Side-chain replacements in a minibinder against a DUF4240 protein

The target was a DUF4240 domain-containing protein from unclassified Planctomycetota, or possibly one domain of it.

Target sequence: MNVQQLATLEEKWLKTQRGLVGDREVLYEQAGVYAAWRDIFGHYAALARTGDLEALKRALYFVWAQRSIGHLITGLKDLDPETVQEVLRLAEARARDDSLDAELQWMLSYYYVVDRGYLDRFEGLEALKRTSLAHPFLYRRRCLEASFDQRGQMGEYWKAEQAHLRRWP

Starting minibinder: NDFFASLSSATKKELESQLKRIADFIKDGKFFFGEDDDDDDDEAIEALFALLRQLVRIAEFFGVDVEDVIEYLFEILFQ

Structure prediction before any mutation:
Amino acid sequence: MNVQQLATLEEKWLKTQRGLVGDREVLYEQAGVYAAWRDIFGHYAALARTGDLEALKRALYFVWAQRSIGHLITGLKDLDPETVQEVLRLAEARARDDSLDAELQWMLSYYYVVDRGYLDRFEGLEALKRTSLAHPFLYRRRCLEASFDQRGQMGEYWKAEQAHLRRWP
Amino acid sequence: NDFFASLSSATKKELESQLKRIADFIKDGKFFFGEDDDDDDDEAIEALFALLRQLVRIAEFFGVDVEDVIEYLFEILFQ
Repeated sequence: MNVQQLATLEEKWLKTQRGLVGDREVLYEQAGVYAAWRDIFGHYAALARTGDLEALKRALYFVWAQRSIGHLITGLKDLDPETVQEVLRLAEARARDDSLDAELQWMLSYYYVVDRGYLDRFEGLEALKRTSLAHPFLYRRRCLEASFDQRGQMGEYWKAEQAHLRRWP
Repeated sequence: NDFFASLSSATKKELESQLKRIADFIKDGKFFFGEDDDDDDDEAIEALFALLRQLVRIAEFFGVDVEDVIEYLFEILFQ
């Protein structure tokens, strides 16, 4: 399954979640929302392992969003801890090798600004933490200039942020 | 104020997590960009605005009045 197919699957599940009104935790569990997002995360992690940078960006968003946004909004709950650590290690390796692109660099800075804890509870991520501190204010301009169409839940997050940044001077 | 008592258990937990992060940032008086405290106050202000935008997104998702959530944040800060 490639990143375009996964983004289409994400869109389907986001639409399903919007239709579940009431006690969302119970409804998401019954509808298989949480299981679906765990599976999607696993697919992105597998693609990231092969060097797919877009998959790594989407997987890192899931790691951050599970903690920093929460499962009622995201559907992200109980992502596999070993897979989470693998995704973070892939990002750490790129930080050490100076092979993060500019977009991932500002995304990582944003994640760390909003929730320092999503990285600080893990050991061995020193290059990733240092990169996340390097460019704390470039995300606003770069976010406004970028395109996030067809990039799954991560893309929807950044499109909403673009809208907020345009409305709020 | 029983704002949290009116919310489902799961919604309450997610809002509390966000409110605690914002409250901790404000009470600490410091944001963790760089390691120098003589850096630009604009960095701390930008971080605060990013956290506030995150809170607005969460309030809008749950259909909760943003003003009520912000008012409750101030009650946590000034109790």

All structures and binding effects here were computed, not measured, and may be mistaken.

Trial 1, T11W/E43Y/F61M, was far inferior by the score to the starting design, the first baseline. Binder F61 had rested against target R24, L72 and I73, while binder T11 and E43 only grazed the surface. The variant could not be placed reliably, so losing the ring at 61 and adding bulk at the margins were both plausible causes.

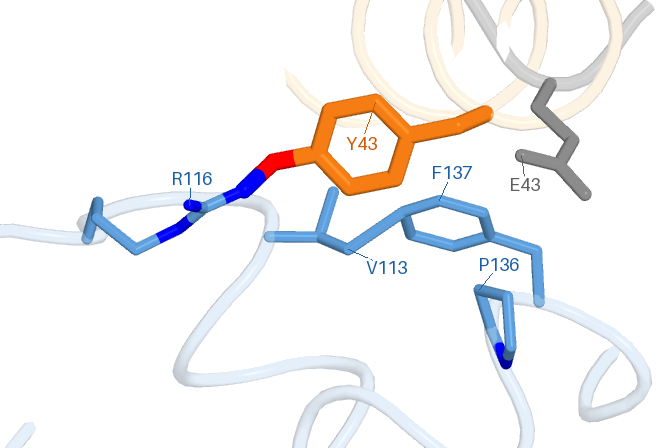
E43Y near target V113, R116, P136 and F137, with the old side chain gray, the new one orange and the target residues blue. Dashes in these pictures mark polar contacts in a single prediction; the text follows the consensus of the predictions, so the two can differ.

Trial 2, E14D/Q18Y/R53K, was predicted to impair binding severely. Binder E14 had lain against target L72, and binder R53 had formed a salt bridge with target E161. Both positions kept their charge, but aspartate has less reach and lysine lacks arginine's flat guanidinium group. Without a dependable model of the complex, neither could be blamed over the bulkier Y18.

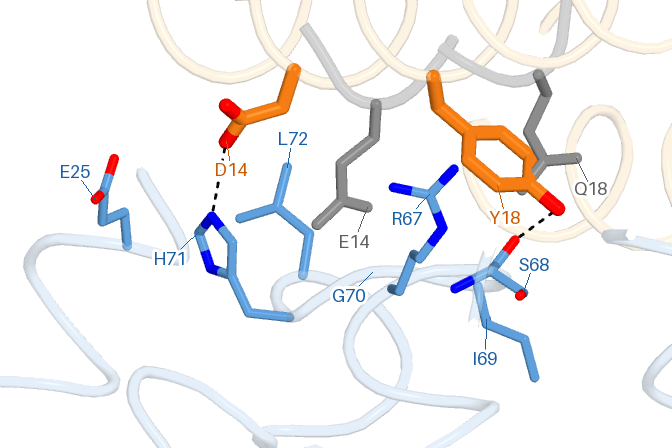
Q18Y and E14D with target E25 and the stretch from R67 to L72.

Trial 3, E43R, was predicted to stabilize the complex and became the baseline. The glutamate, in binder helix 4, had only brushed target P136 and F137, whereas arginine settled against P136. Its longer side chain probably reached the proline ring more easily. Elsewhere, binder R57 gained contact with target A160, and binder E46 lost its salt bridge to target R140.

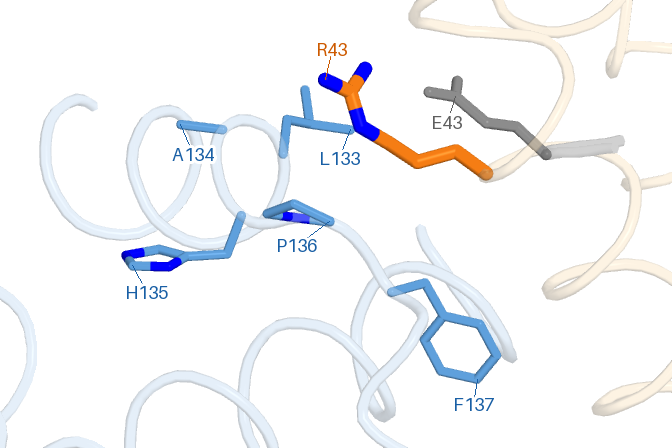
E43R beside target residues L133 through F137.

Trial 4, E14L/L51I/R53N, was inferior by the score. In the binder, L14 still met target G70 and L72, but I51 lost the leucine's contact with target V114. Binder N53 offered target E161 a neutral hydrogen bond in place of a salt bridge. Either loss could have contributed.

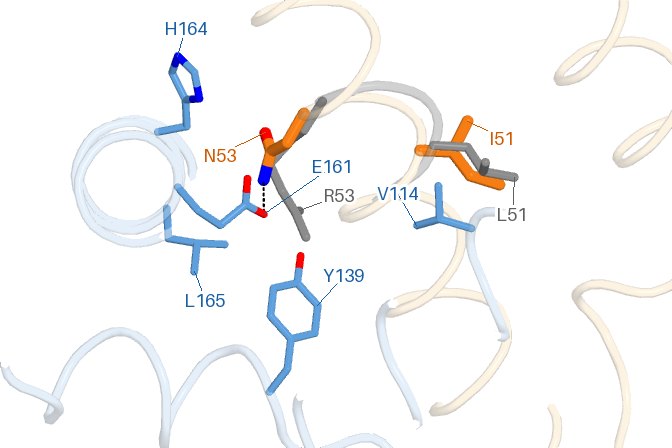
R53N and L51I with target V114, E161, H164 and L165.

Trial 5 made the single replacement F62M, which was predicted to impair binding. The phenylalanine in binder helix 4 had covered target L72 and I73, and methionine kept only L72. A flexible chain may have suited this nonpolar patch less well than a rigid ring.

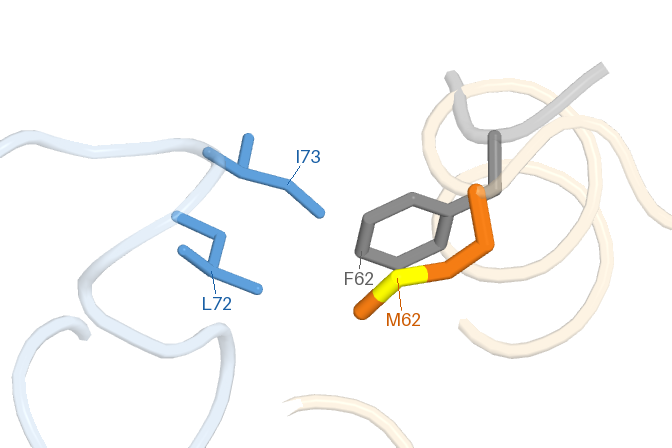
F62M next to target L72 and I73.

In trial 6, F25W/E60M/F62L was predicted to destabilize the complex greatly. Binder F25 had been at the fringe of target V113 and R116, and binder E60 at the fringe of target H164. No trustworthy arrangement emerged for the variant. Removing the ring at 62 was again a suspect, although the other replacements could not be excluded.

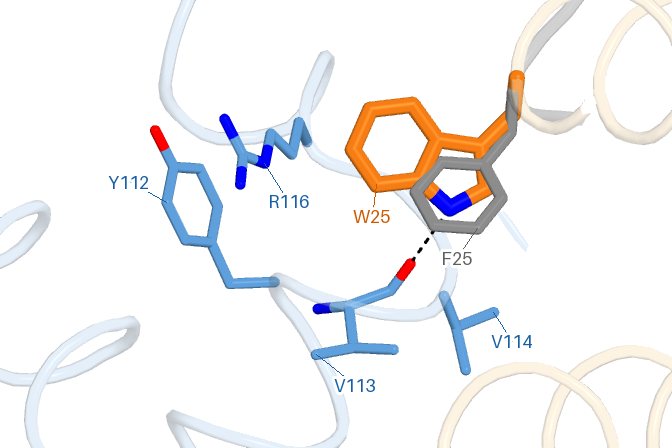
F25W with target Y112, V113, V114 and R116.

Trial 7, A10G/E46A/F62H, was superior by the score, and all three replacements were carried forward. Binder G10 remained peripheral, and A46 gave up most of the glutamate's contact with target F137. Binder H62 met target L72 but not I73, just as methionine had, so that loss could be tolerated. Meanwhile, binder E14 gained hydrogen bonds to the backbone of target H71 and L72. These may have supplied the benefit, but no single replacement could be credited.

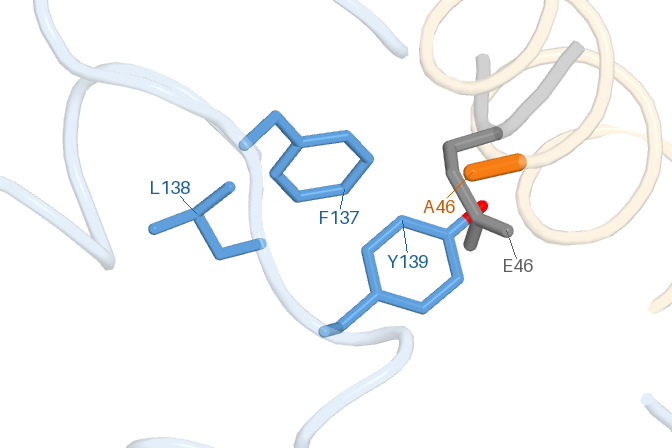
E46A near target F137, L138 and Y139.

Trial 8, A47M/L51I/Q54L, was predicted to impair binding. Binder M47 reached target V113, but I51 lost target V114, and L54 could not make the glutamine's hydrogen bonds to target Y157 and the S68 backbone. The binder also shifted, and its E14 lost the bonds to the target backbone. New hydrogen bonds from binder helix 2 apparently did not compensate.

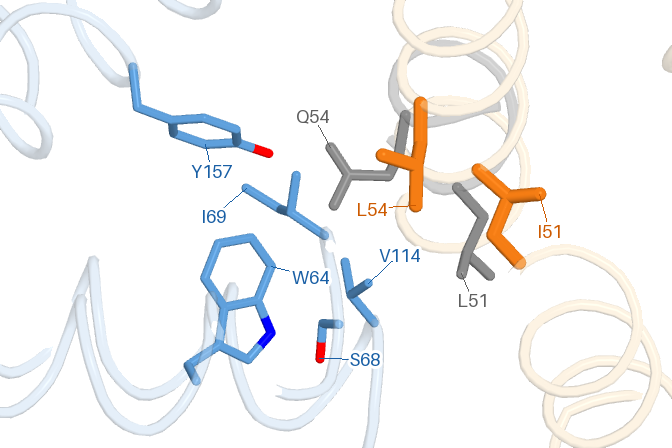
Q54L and L51I among target W64, S68, I69, V114 and Y157.

Trial 9, Q54L/I58V/V69A, was about level by the score, so the baseline stood. Binder V58 kept the contact with target I73, and binder position 69 stayed off the interface. Position 54 again lost its hydrogen bonds, but binder Q18 and R57 now bonded to the backbone of target S68 and Y157, respectively, which may have offset the loss.

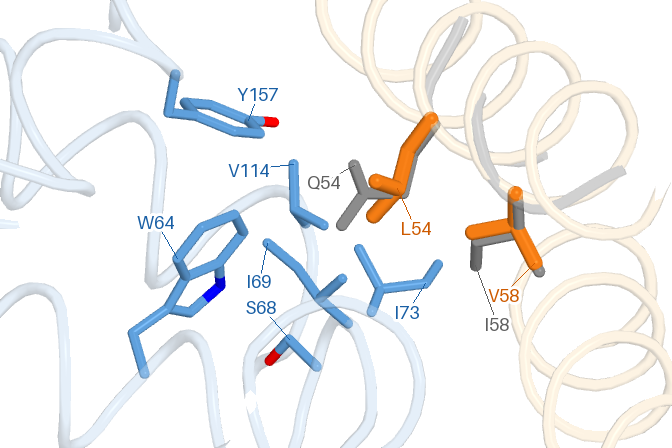
Q54L and I58V with target W64, S68, I69, I73, V114 and Y157.

Trial 10, Q18N, was predicted to destabilize the complex. Both amides, in binder helix 2, only skimmed target S68. Asparagine is one methylene shorter, but the contacts did not explain the decline.

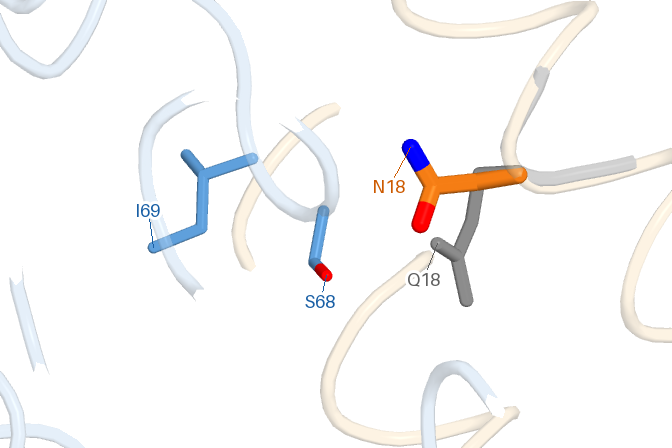
Q18N beside target S68 and I69.

With A47L/R53Y/H62V, trial 11 was far inferior by the score and gave no credible binding geometry. Binder R53 had stretched along target E161, H164, L165 and W168, pairing its charge with E161, something tyrosine cannot do. The larger L47 or the β-branched V62, a modest helix former, might also have hurt.

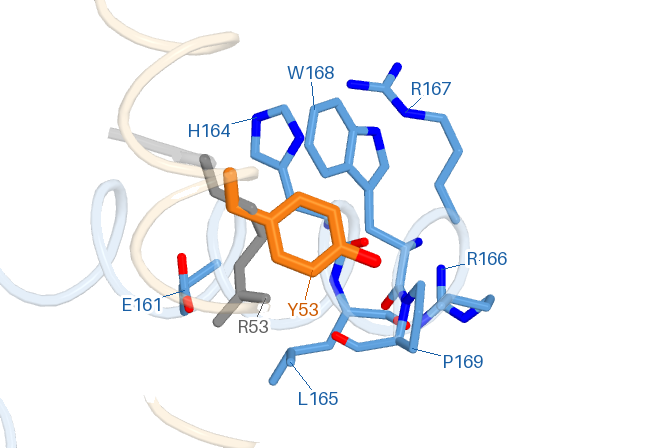
R53Y, with the variant laid onto the baseline's pose, near target E161, H164, L165 and W168.

Trial 12, V56P, was predicted to impair binding sharply. The valine, within binder helix 4, had touched target W168, and the variant had no reliable placement. Proline lacks the backbone NH needed for helical hydrogen bonding, so it probably distorted the helix that carried much of the interface.

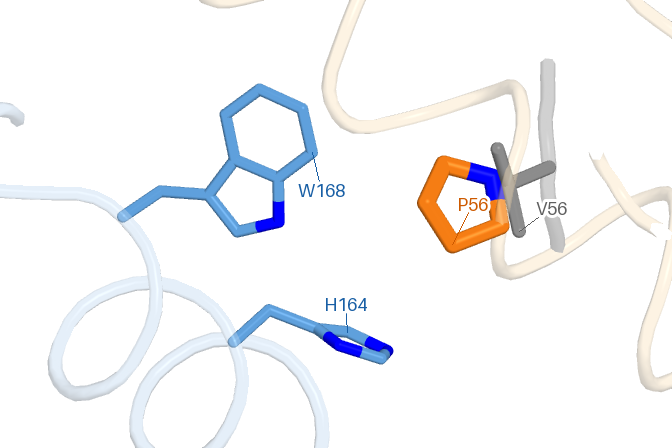
V56P with target H164 and W168.

Trial 13, E14R/F32I/F61L, was predicted to destabilize the complex strongly. Binder R14 bonded to the backbone of target R67, S68 and I69 instead of H71 and L72, consistent with swapping a hydrogen-bond acceptor for a donor. It may have displaced binder R21, which lost its hold on target S68. Binder L61 kept target I73 but lost R24 and L72, and binder R57 lost its salt bridge to target E161. A new backbone hydrogen bond from binder I32 to target R116 was evidently not enough.

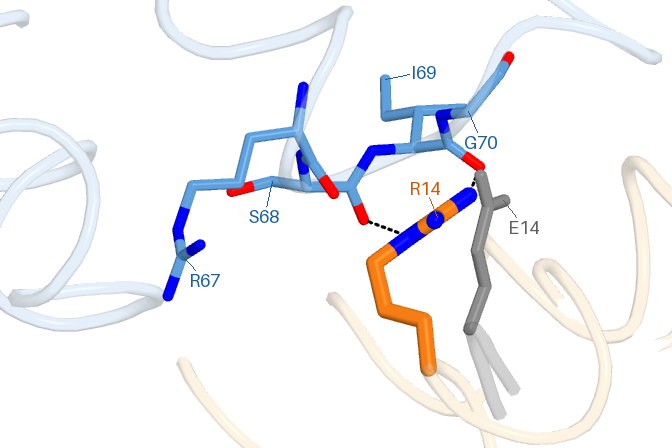
E14R, with the old binder laid onto the new pose, beside target R67, S68, I69 and G70.

Trial 14, N1S/T11A/Q54L, was predicted to improve binding and became the baseline. Binder position 1 stayed clear of the target, and position 11 still only grazed target L72. This time binder L54 nestled against target W64, trading hydrogen bonds for nonpolar contact. Binder F32 also gained target Y112 and L133, and binder R57 bonded to the target Y157 backbone. Since Q54L had also appeared in an inferior and a neutral variant, any benefit from it seemed to depend on the accompanying replacements.

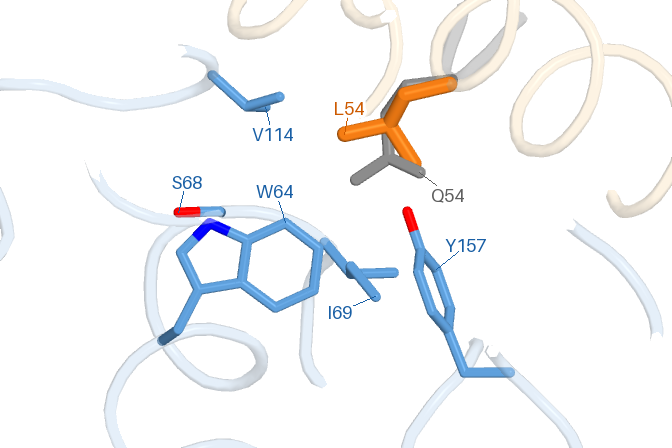
Q54L among target W64, S68, I69, V114 and Y157.

Trial 15, A47M/L51I/F74R, was far inferior by the score. Binder M47 lay against target V113 and F137, and I51 kept target V114. However, binder F33 lost target V113, and F32 lost target Y112 and L133, suggesting that methionine crowded out binder helix 3. Position 74 made no lasting target contact, though replacing its ring with a charge could have disturbed the binder's own fold.

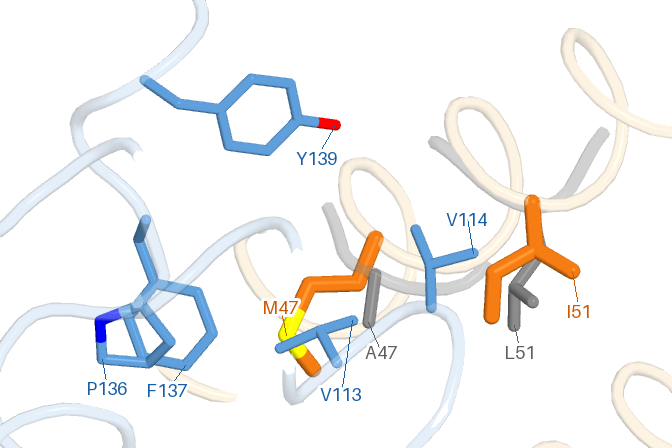
A47M and L51I with target V113, V114, P136, F137 and Y139.

Trial 16, S17A/L51I/I58V, left predicted binding essentially unchanged and was not kept. Binder A17 was off the interface, while I51 and V58 preserved the contacts with target V114 and I73, respectively. New hydrogen bonds from binder Q18 and R21 to the target backbone may have balanced the packing lost by binder R21 and F32.

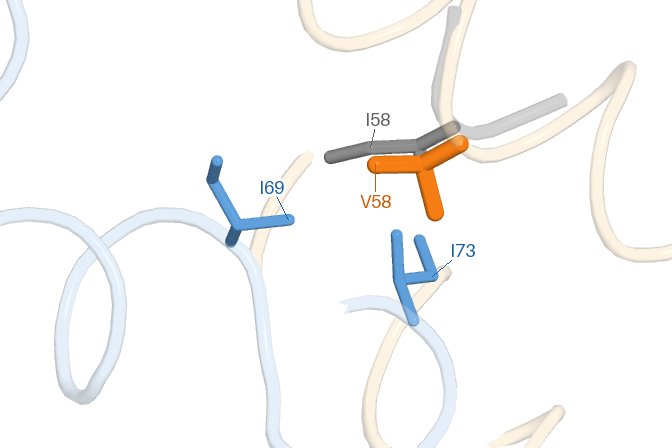
I58V near target I69 and I73.

Trial 17, K30R, was indistinguishable from the baseline by the score and was not adopted. Neither side chain, in binder helix 3, engaged the target steadily, and the positive charge was conserved, which probably explained the lack of effect.

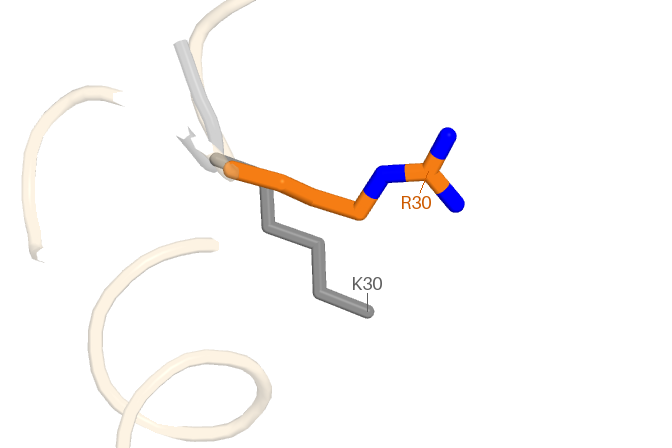
K30R, with no target residue close enough to be drawn.

The best design came from trial 14. It carried N1S/A10G/T11A/E43R/E46A/Q54L/F62H and was far superior to the start by the score, with a confidently predicted interface.

Final sequence: SDFFASLSSGAKKELESQLKRIADFIKDGKFFFGEDDDDDDDRAIAALFALLRLLVRIAEFHGVDVEDVIEYLFEILFQ

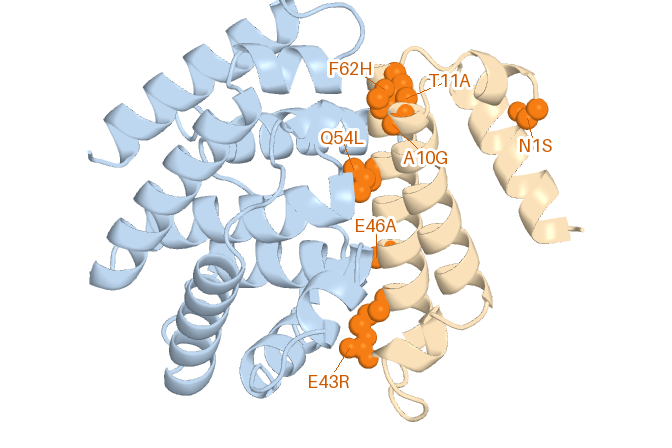
The whole final complex, with the target pale blue, the binder pale orange and the side chains that differ from the start as orange spheres.

For this target, the predictions favored a binder whose helix 4 presented nonpolar side chains: A50 against target Y110, L51 against V114, L54 against W64, I58 against I73, and the F61 ring across R24, L72 and I73. Beside them, they favored arginines at binder positions 53 and 57, both paired with target E161. Arginine at 43, which ended up bonded to the target L133 backbone, was the only gain isolated by a single replacement. On binder helix 2, they favored E14 and R21 hydrogen bonding to the target backbone at H71, L72 and S68, with glutamine over asparagine at 18. On helix 3, the rings of binder F32 and F33 covered target Y112, V113, R116 and L133.

The predictions argued directly against proline at binder position 56 and methionine at 62, where histidine was accommodated. Larger residues at 47, arginine at 14, and the removal of R53 or F61 also looked worth avoiding, although each was tested only alongside other replacements.